User: The target is 3-hydroxyacyl-[acyl-carrier-protein] dehydratase FabZ.

Target sequence: MINIPDFLSHSFPFLLVEKVISYKKNKYLYASKKIVNNDFFLNIHYPERPIFPGSIILEIIAQSSGLLEFVSNGKLKKNEIYYLYKVNTLNFRSPIIVNNILVIKVFVNRSRNNITKFKGYITVEQKIVCNFYISCVRKFIN

Starting minibinder: DNILKASFIFASLYVNFIFEALQIIEEYPGDKKKLKKELKKALKEFKKRLKKVLKLFGGKAKSIYKIYEEAGDKVVDYLANN

Computed backbone of the complex, before any changes:
């Protein structure tokens, strides 16, 4: 298995969690993302208007939660998906704009069977711009 | 049915694919031919998973599906040529 701290200490521009700052298996993942005009994902999503809408924040949450799950419990098996079962909390407190540096912090709140509850928040300049609490499940599909 | 749920699944499949790609790079240092072959194989499997999820959610999820399909192509192009 690849050593996540050694590899992800370098920037990886194809993830919305561009740099992993720190993680602990089954506990937490801290990551960062600088919002730039010619960002790979922003240009794919919004090629004409690089505004940072809430849907991109949801993808950041999905990628960070997924990464923590996969480093903790392994990659997806054949015909297995990682499914968003429930959104208990999702608050967008402040807009995110170009040149913001996001710090994303995801925590395993509870993990039982194939269900994991994540809580976390995103900061810009140490102020919370988004907080969330979600339940995710590994599910096989036919 | 829910576009949000489809988007979450696509994002998680993408992260899983990135994980597989990183493992391939570590397994084949200095063998660019083998690296490229294995990366394209992982990409093909990733696209197969994306398509299967698209069928579950229907055409409403097609734009998000296309985004991740393109992202996968660009990842392999970058990693195989660098």
């Amino acid at each position: 298995m690849i050593n996540i701290p050694d590899f992800l200490s370098h920037s990886f521009p194809f993830l919305l969690v561009e740099k992993v700052i720190s993680y602990k298996k089954n506990k937490y993942l801290y990551a960062s993302k600088k919002i730039v005009n010619n960002d790979f994902f922003l240009n794919i999503h919004y090629p004409e208007r690089p505004i940072f809408p809430g849907s991109i924040i949801l993808e950041i949450i999905a990628q960070s939660s997924g990464l923590l799950e996969f480093v903790s419990n392994g990659k997806l098996k054949k015909n297995e998906i990682y499914y968003l079962y429930k959104v208990n909390t999702l608050n967008f407190r402040s807009p995110i704009i170009v040149n913001n540096i996001l710090v994303i912090k995801v925590f395993v709140n509870r993990s039982r069977n194939n269900i994991t509850k994540f809580k976390g928040y995103i900061t810009v300049e140490q102020k919370i711009v988004c907080n969330f609490y979600i339940s995710c499940v590994r599910k096989f599909i036919n | 049915d829910n576009i949000l749920k489809a988007s979450f699944i696509f994002a998680s499949l993408y992260v899983n694919f990135i994980f597989e790609a990183l493992q391939i790079i570590e397994e084949y240092p200095g063998d660019k031919k083998k690296l490229k072959k294995e990366l394209k194989k992982a990409l093909k499997e990733f696209k197969k998973r994306l398509k299967k999820v698209l069928k579950l959610f229907g055409g409403k999820a097609k734009s998000i599906y296309k985004i991740y399909e393109e992202a996968g192509d660009k990842v392999v192009d970058y990693l195989a040529n660098n």

Advisor: All structures and binding effects discussed here are computed rather than measured.

User: What happens with arginine in place of the binder's Ile67 and leucine in place of Ala71, both in the third helix? Ile67 touches the target's Phe41, Ile44 and His45, and Ala71 its Phe40.

Advisor: The pair is predicted to strengthen binding and becomes the template. Arg67 hydrogen-bonds to the backbone of the target's His45, while Leu71 takes over Ile67's contacts. Leucine probably keeps that hydrophobic patch covered while arginine adds a polar anchor.

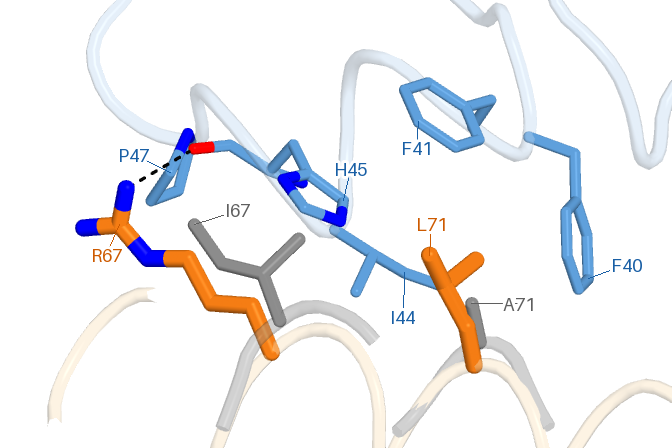
Arginine in place of Ile67 and leucine in place of Ala71 near the target's Phe41, Ile44 and His45, with old side chains gray, new ones orange and target residues blue. In every panel, a dashed line is a polar contact in that particular model; some don't hold up in repeat predictions, and the text doesn't count them.

User: And leucine in place of Phe8, with tryptophan in place of Tyr14, in the first helix? Phe8 sits among the target's Ala62, Tyr82, Tyr83, Leu84, Ile134 and Cys136. Tyr14 touches its Phe14, Leu15 and Phe41, hydrogen-bonding to Phe14's backbone.

Advisor: This is expected to hurt badly. Leu8 meets only the target's Glu59, while Trp14 keeps the hydrogen bond but loses Leu15. The vacated, largely hydrophobic pocket is the likelier cause.

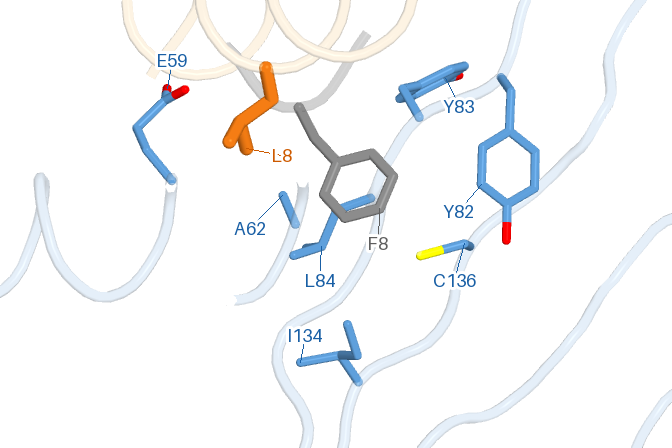
Leucine in place of Phe8, with the target's Glu59, Tyr82, Leu84 and Ile134.

User: What about glutamine in place of Glu20 and phenylalanine in place of Tyr78? They respectively graze the target's Lys75 and rest against its Phe14.

Advisor: Both together are predicted to be tolerated, without a gain, so the template stands. Each keeps its contact, suggesting that neither the charge nor the hydroxyl matters much.

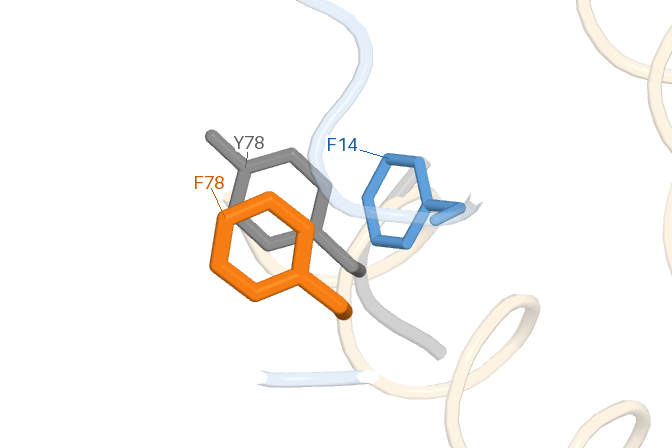
Phenylalanine in place of Tyr78, beside the target's Phe14.

User: How about arginine in place of Asn16 and tyrosine in place of the second helix's Arg49? Asn16 touches the target's Phe70 and Leu76. They hydrogen-bond to the target backbone at Leu76 and Lys77, respectively.

Advisor: Binding is predicted to weaken sharply. Arg16 retains only a touch on the target's Leu76, and Tyr49 moves to its Asn79 and Ile141. Both original hydrogen bonds vanish, and Arg16 may also suit this lysine-rich loop poorly.

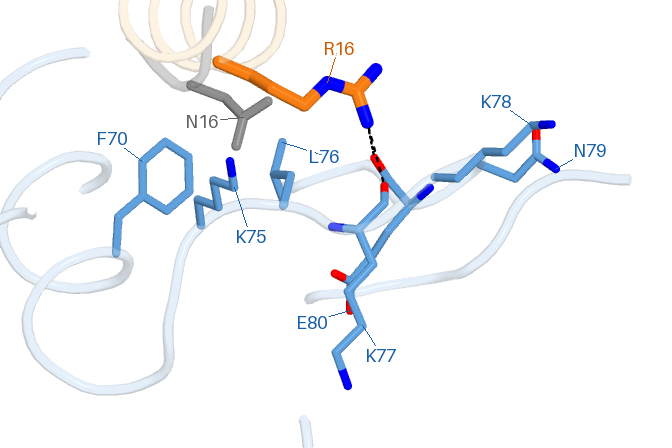
Arginine in place of Asn16, near the target's Phe70 and Lys75 through Glu80.

User: Consider tryptophan in place of the pocket-filling Phe8 and aspartate in place of Tyr68, which touches the target's His45 and hydrogen-bonds to its Glu59.

Advisor: That is expected to hurt. Trp8 still occupies the pocket, but Asp68 makes no lasting contact. Losing tyrosine's ring and adding negative charge near the target's Glu59 could explain it.

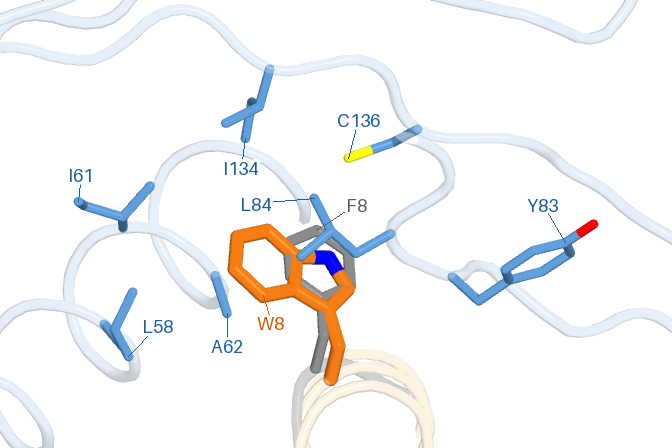
Tryptophan in place of Phe8, among the target's Ile61, Ala62, Leu84 and Ile134.

User: What of tryptophan in place of Lys5 and phenylalanine in place of Val15? Lys5 touches the target's Tyr83 and hydrogen-bonds to its Leu84 backbone. Val15 nestles against its Gln63, Leu67 and Phe70.

Advisor: The variant is predicted to be very damaging. Trp5 hardly reaches the target. Phe15 adds contacts with the target's Leu15 and Gly66, but its ring may crowd that helix face.

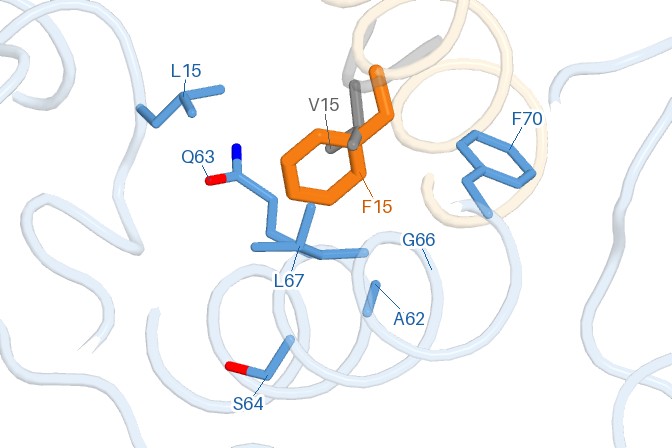
Phenylalanine in place of Val15, facing the target's Gln63, Gly66, Leu67 and Phe70.

User: And leucine in place of Lys5, giving up the side chain beside the target's Tyr83, with methionine in place of Glu70, which touches its Ile44?

Advisor: These are expected to make little difference and are not carried forward. Leu5 leans on the target's Leu84 and Met70 stays on its Ile44, so lysine's hydrogen bond appears dispensable.

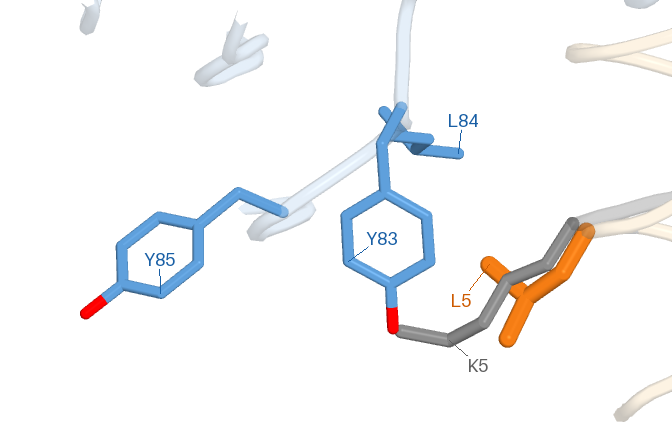
Leucine in place of Lys5, by the target's Tyr83, Leu84 and Tyr85.

User: What about methionine in place of Ile9 and isoleucine in place of Val75? Ile9 touches the target's Ile81 and Tyr83, and Val75 its Phe14 and Phe40.

Advisor: Together they are predicted to weaken binding greatly. Met9 loses the target's Ile81, and Ile75 its Phe40. Side-chain shape evidently counts beyond hydrophobicity, though either mutation could be responsible.

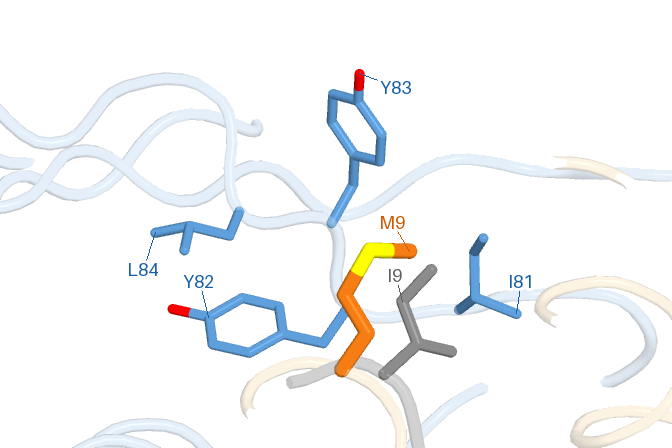
Methionine in place of Ile9, near the target's Ile81 and Tyr83.

User: Suppose leucine in place of the pocket's Phe8 comes with asparagine in place of Lys52, which hydrogen-bonds to the target's Asn79 and touches its Ile141 and Asn142.

Advisor: This is expected to hurt severely. Leu8 again misses the pocket, meeting the target's Leu58 and Glu59, and the shorter Asn52 only brushes its Ile141. The repeated pattern suggests position 8 needs a ring.

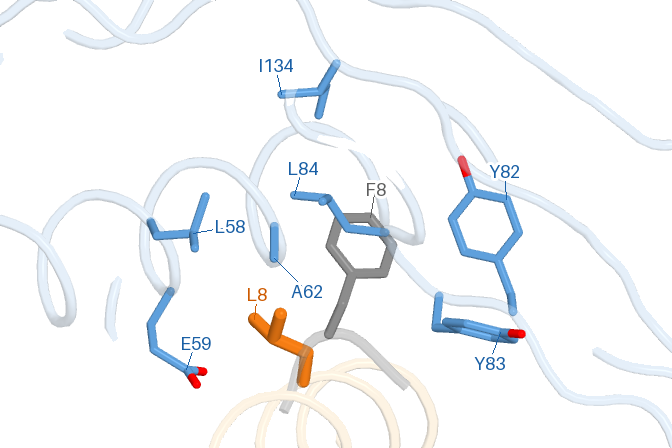
Leucine in place of Phe8, with the target's Leu58, Glu59, Tyr82 and Leu84.

User: How do glutamate in place of Lys5 and proline in place of Val15 fare, given their contacts around the target's Tyr83 and Leu67?

Advisor: They are predicted to be highly damaging. Glu5 hydrogen-bonds to the target's Tyr83, and Pro15 keeps valine's partners. Proline may distort the binder's helix, whose Ile18 and Phe19 each lose a contact.

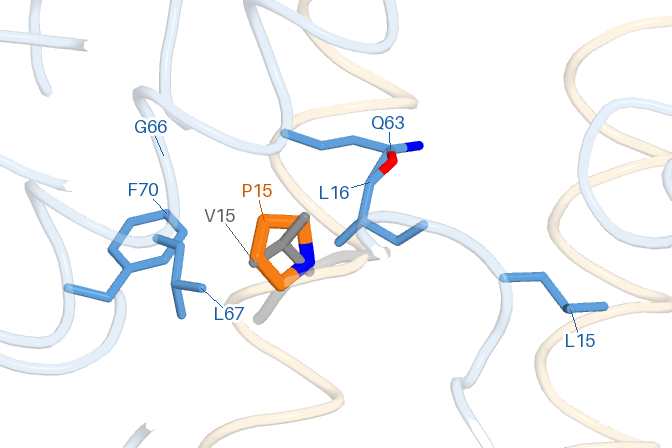
Proline in place of Val15, opposite the target's Gln63, Gly66, Leu67 and Phe70.

User: What about leucine in place of Phe19 and glutamate in place of Gln23? Phe19 touches the target's Ile4, Leu67, Phe70 and Val71. Gln23 touches its Ile2 and hydrogen-bonds to its Lys75.

Advisor: This variant is predicted to be advantageous and becomes the template. Leu19 settles against the target's Phe12, Leu67, Phe70 and Lys75, while Glu23 forms a salt bridge with that lysine. Charge pairing, a better hydrophobic fit, or both may contribute.

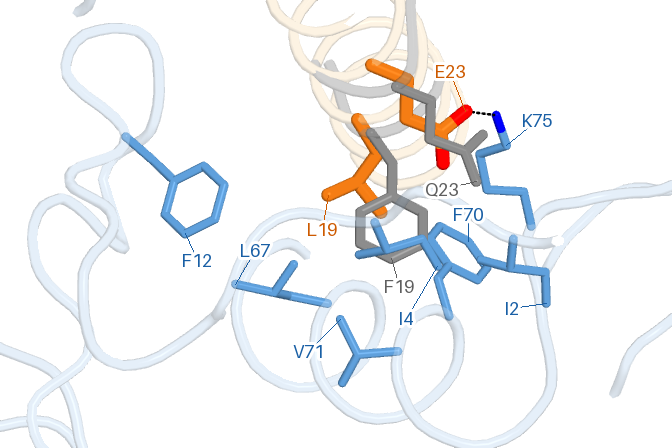
Leucine in place of Phe19 and glutamate in place of Gln23, with the target's Phe12, Leu67, Phe70 and Lys75.

User: And histidine in place of Val15, by the target's Gln63, Leu67 and Phe70, with isoleucine in place of Tyr78, on its Phe14?

Advisor: Binding is predicted to weaken substantially. Ile78 keeps the target's Phe14 and adds Phe40. His15 hydrogen-bonds to the target's Gln63 but loses Phe70, and the binder's Ser12 loses its backbone hydrogen bond, perhaps through crowding.

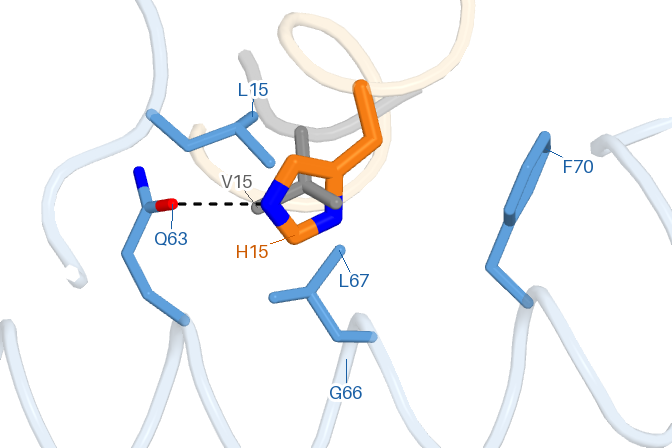
Histidine in place of Val15, beside the target's Gln63, Leu67 and Phe70.

User: What about tyrosine in place of Val15, on that same target helix, and phenylalanine in place of Val53, which skims the target's Ile81 and Ile141?

Advisor: The pair is expected to hurt considerably. Phe53 remains peripheral. Tyr15 hydrogen-bonds to the target's Gln63 backbone, but the binder shifts, and its Lys5 and Phe8 lose the target's Tyr83. A ring again seems too bulky here.

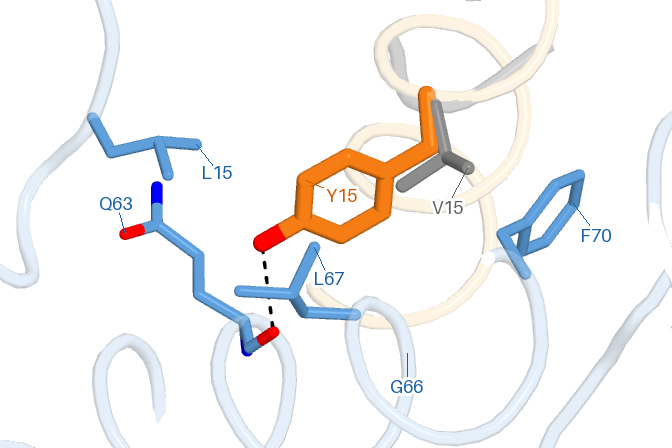
Tyrosine in place of Val15 near the target's Gln63, Gly66 and Leu67, with the old binder overlaid on the new pose.

User: Consider glutamine in place of Leu4 and valine in place of Ser12. Leu4 touches the target's Leu58 and Leu84. Ser12 touches its Phe70 and Tyr82, hydrogen-bonding to the latter's backbone.

Advisor: This is predicted to be tolerated, leaving the template unchanged. Gln4 keeps only the target's Leu58. Val12 adds its Ala62 and Gly66, possibly offsetting the lost hydrogen bond.

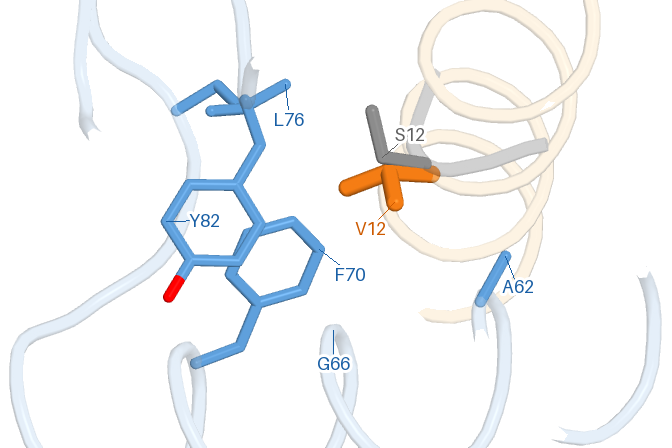
Valine in place of Ser12, among the target's Ala62, Gly66, Phe70 and Tyr82.

User: What of leucine in place of Lys5, beside the target's Tyr83, and glutamate in place of Leu19, against its Phe12, Leu67, Phe70 and Lys75?

Advisor: That is predicted to be very damaging. Leu5 touches the target's Tyr83 and Leu84, while Glu19 loses its Phe12 and Leu67. Since Leu5 appears in a tolerated variant, a charge in this hydrophobic patch is the likelier problem.

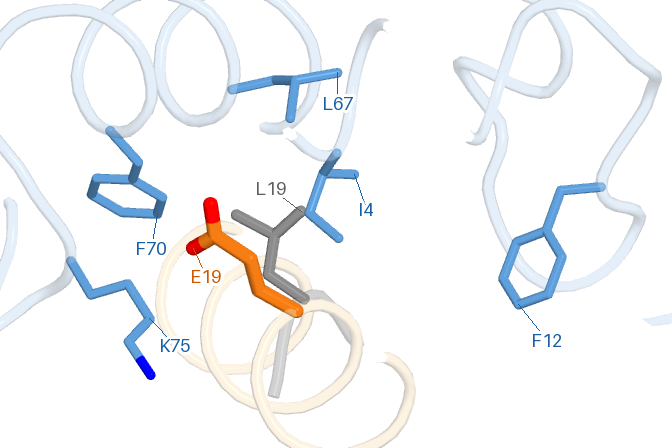
Glutamate in place of Leu19, near the target's Phe12, Leu67, Phe70 and Lys75.

User: And phenylalanine in place of Tyr14, with isoleucine in place of Arg67? Tyr14 hydrogen-bonds to the target's Phe14 backbone, and Arg67 now touches its His45 and Pro47.

Advisor: These are expected to hurt. The binder's new Phe14 loses that hydrogen bond and the target's Phe41, while Ile67 trades Pro47 for Ile44. The missing hydroxyl may matter, but neither mutation is isolated.

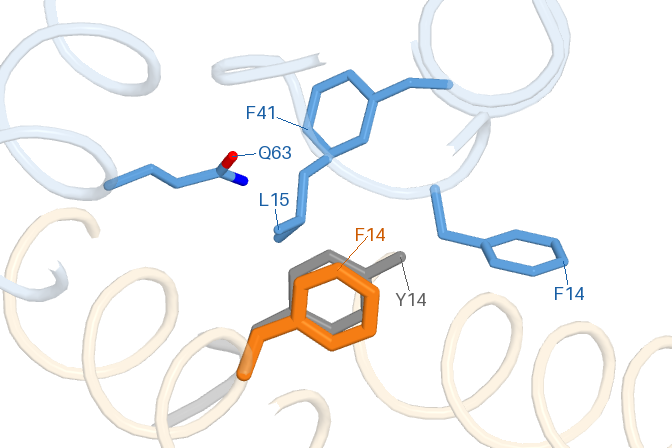
Phenylalanine in place of Tyr14, beside the target's Phe14, Leu15 and Phe41.

User: Which design is best overall, and what does this target want?

Advisor: The best carries Leu19, Glu23, Arg67 and Leu71. It is predicted to bind far better than the start, with a confidently modelled interface.

Final sequence: DNILKASFIFASLYVNFILEALEIIEEYPGDKKKLKKELKKALKEFKKRLKKVLKLFGGKAKSIYKRYEELGDKVVDYLANN

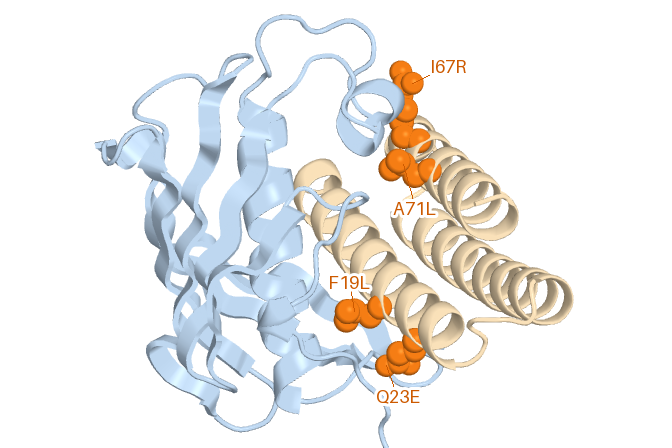
The final complex, with the target pale blue, the binder pale orange and the changed side chains as orange spheres.

Because mutations come in pairs, individual roles are inferred. The predictions favor a first helix with aromatic Phe8 in the pocket by the target's Leu84 and Ile134, branched Ile9, compact Val15 and hydrophobic Leu19. Tyr14 and Asn16 supply hydrogen bonds to the target backbone, and Glu23 pairs with the target's Lys75.

In the second helix, they favor long, polar Arg49 and Lys52 near the target's Lys77 to Glu80. In the third, they favor Arg67, Tyr68, Leu71 and Val75 around the target's Phe40 to His45. Binder positions 4, 5, 12, 20, 70 and 78 allow some variation. The predictions argue against leucine at 8, aromatic rings or proline at 15, and negative charge at 19 or 68.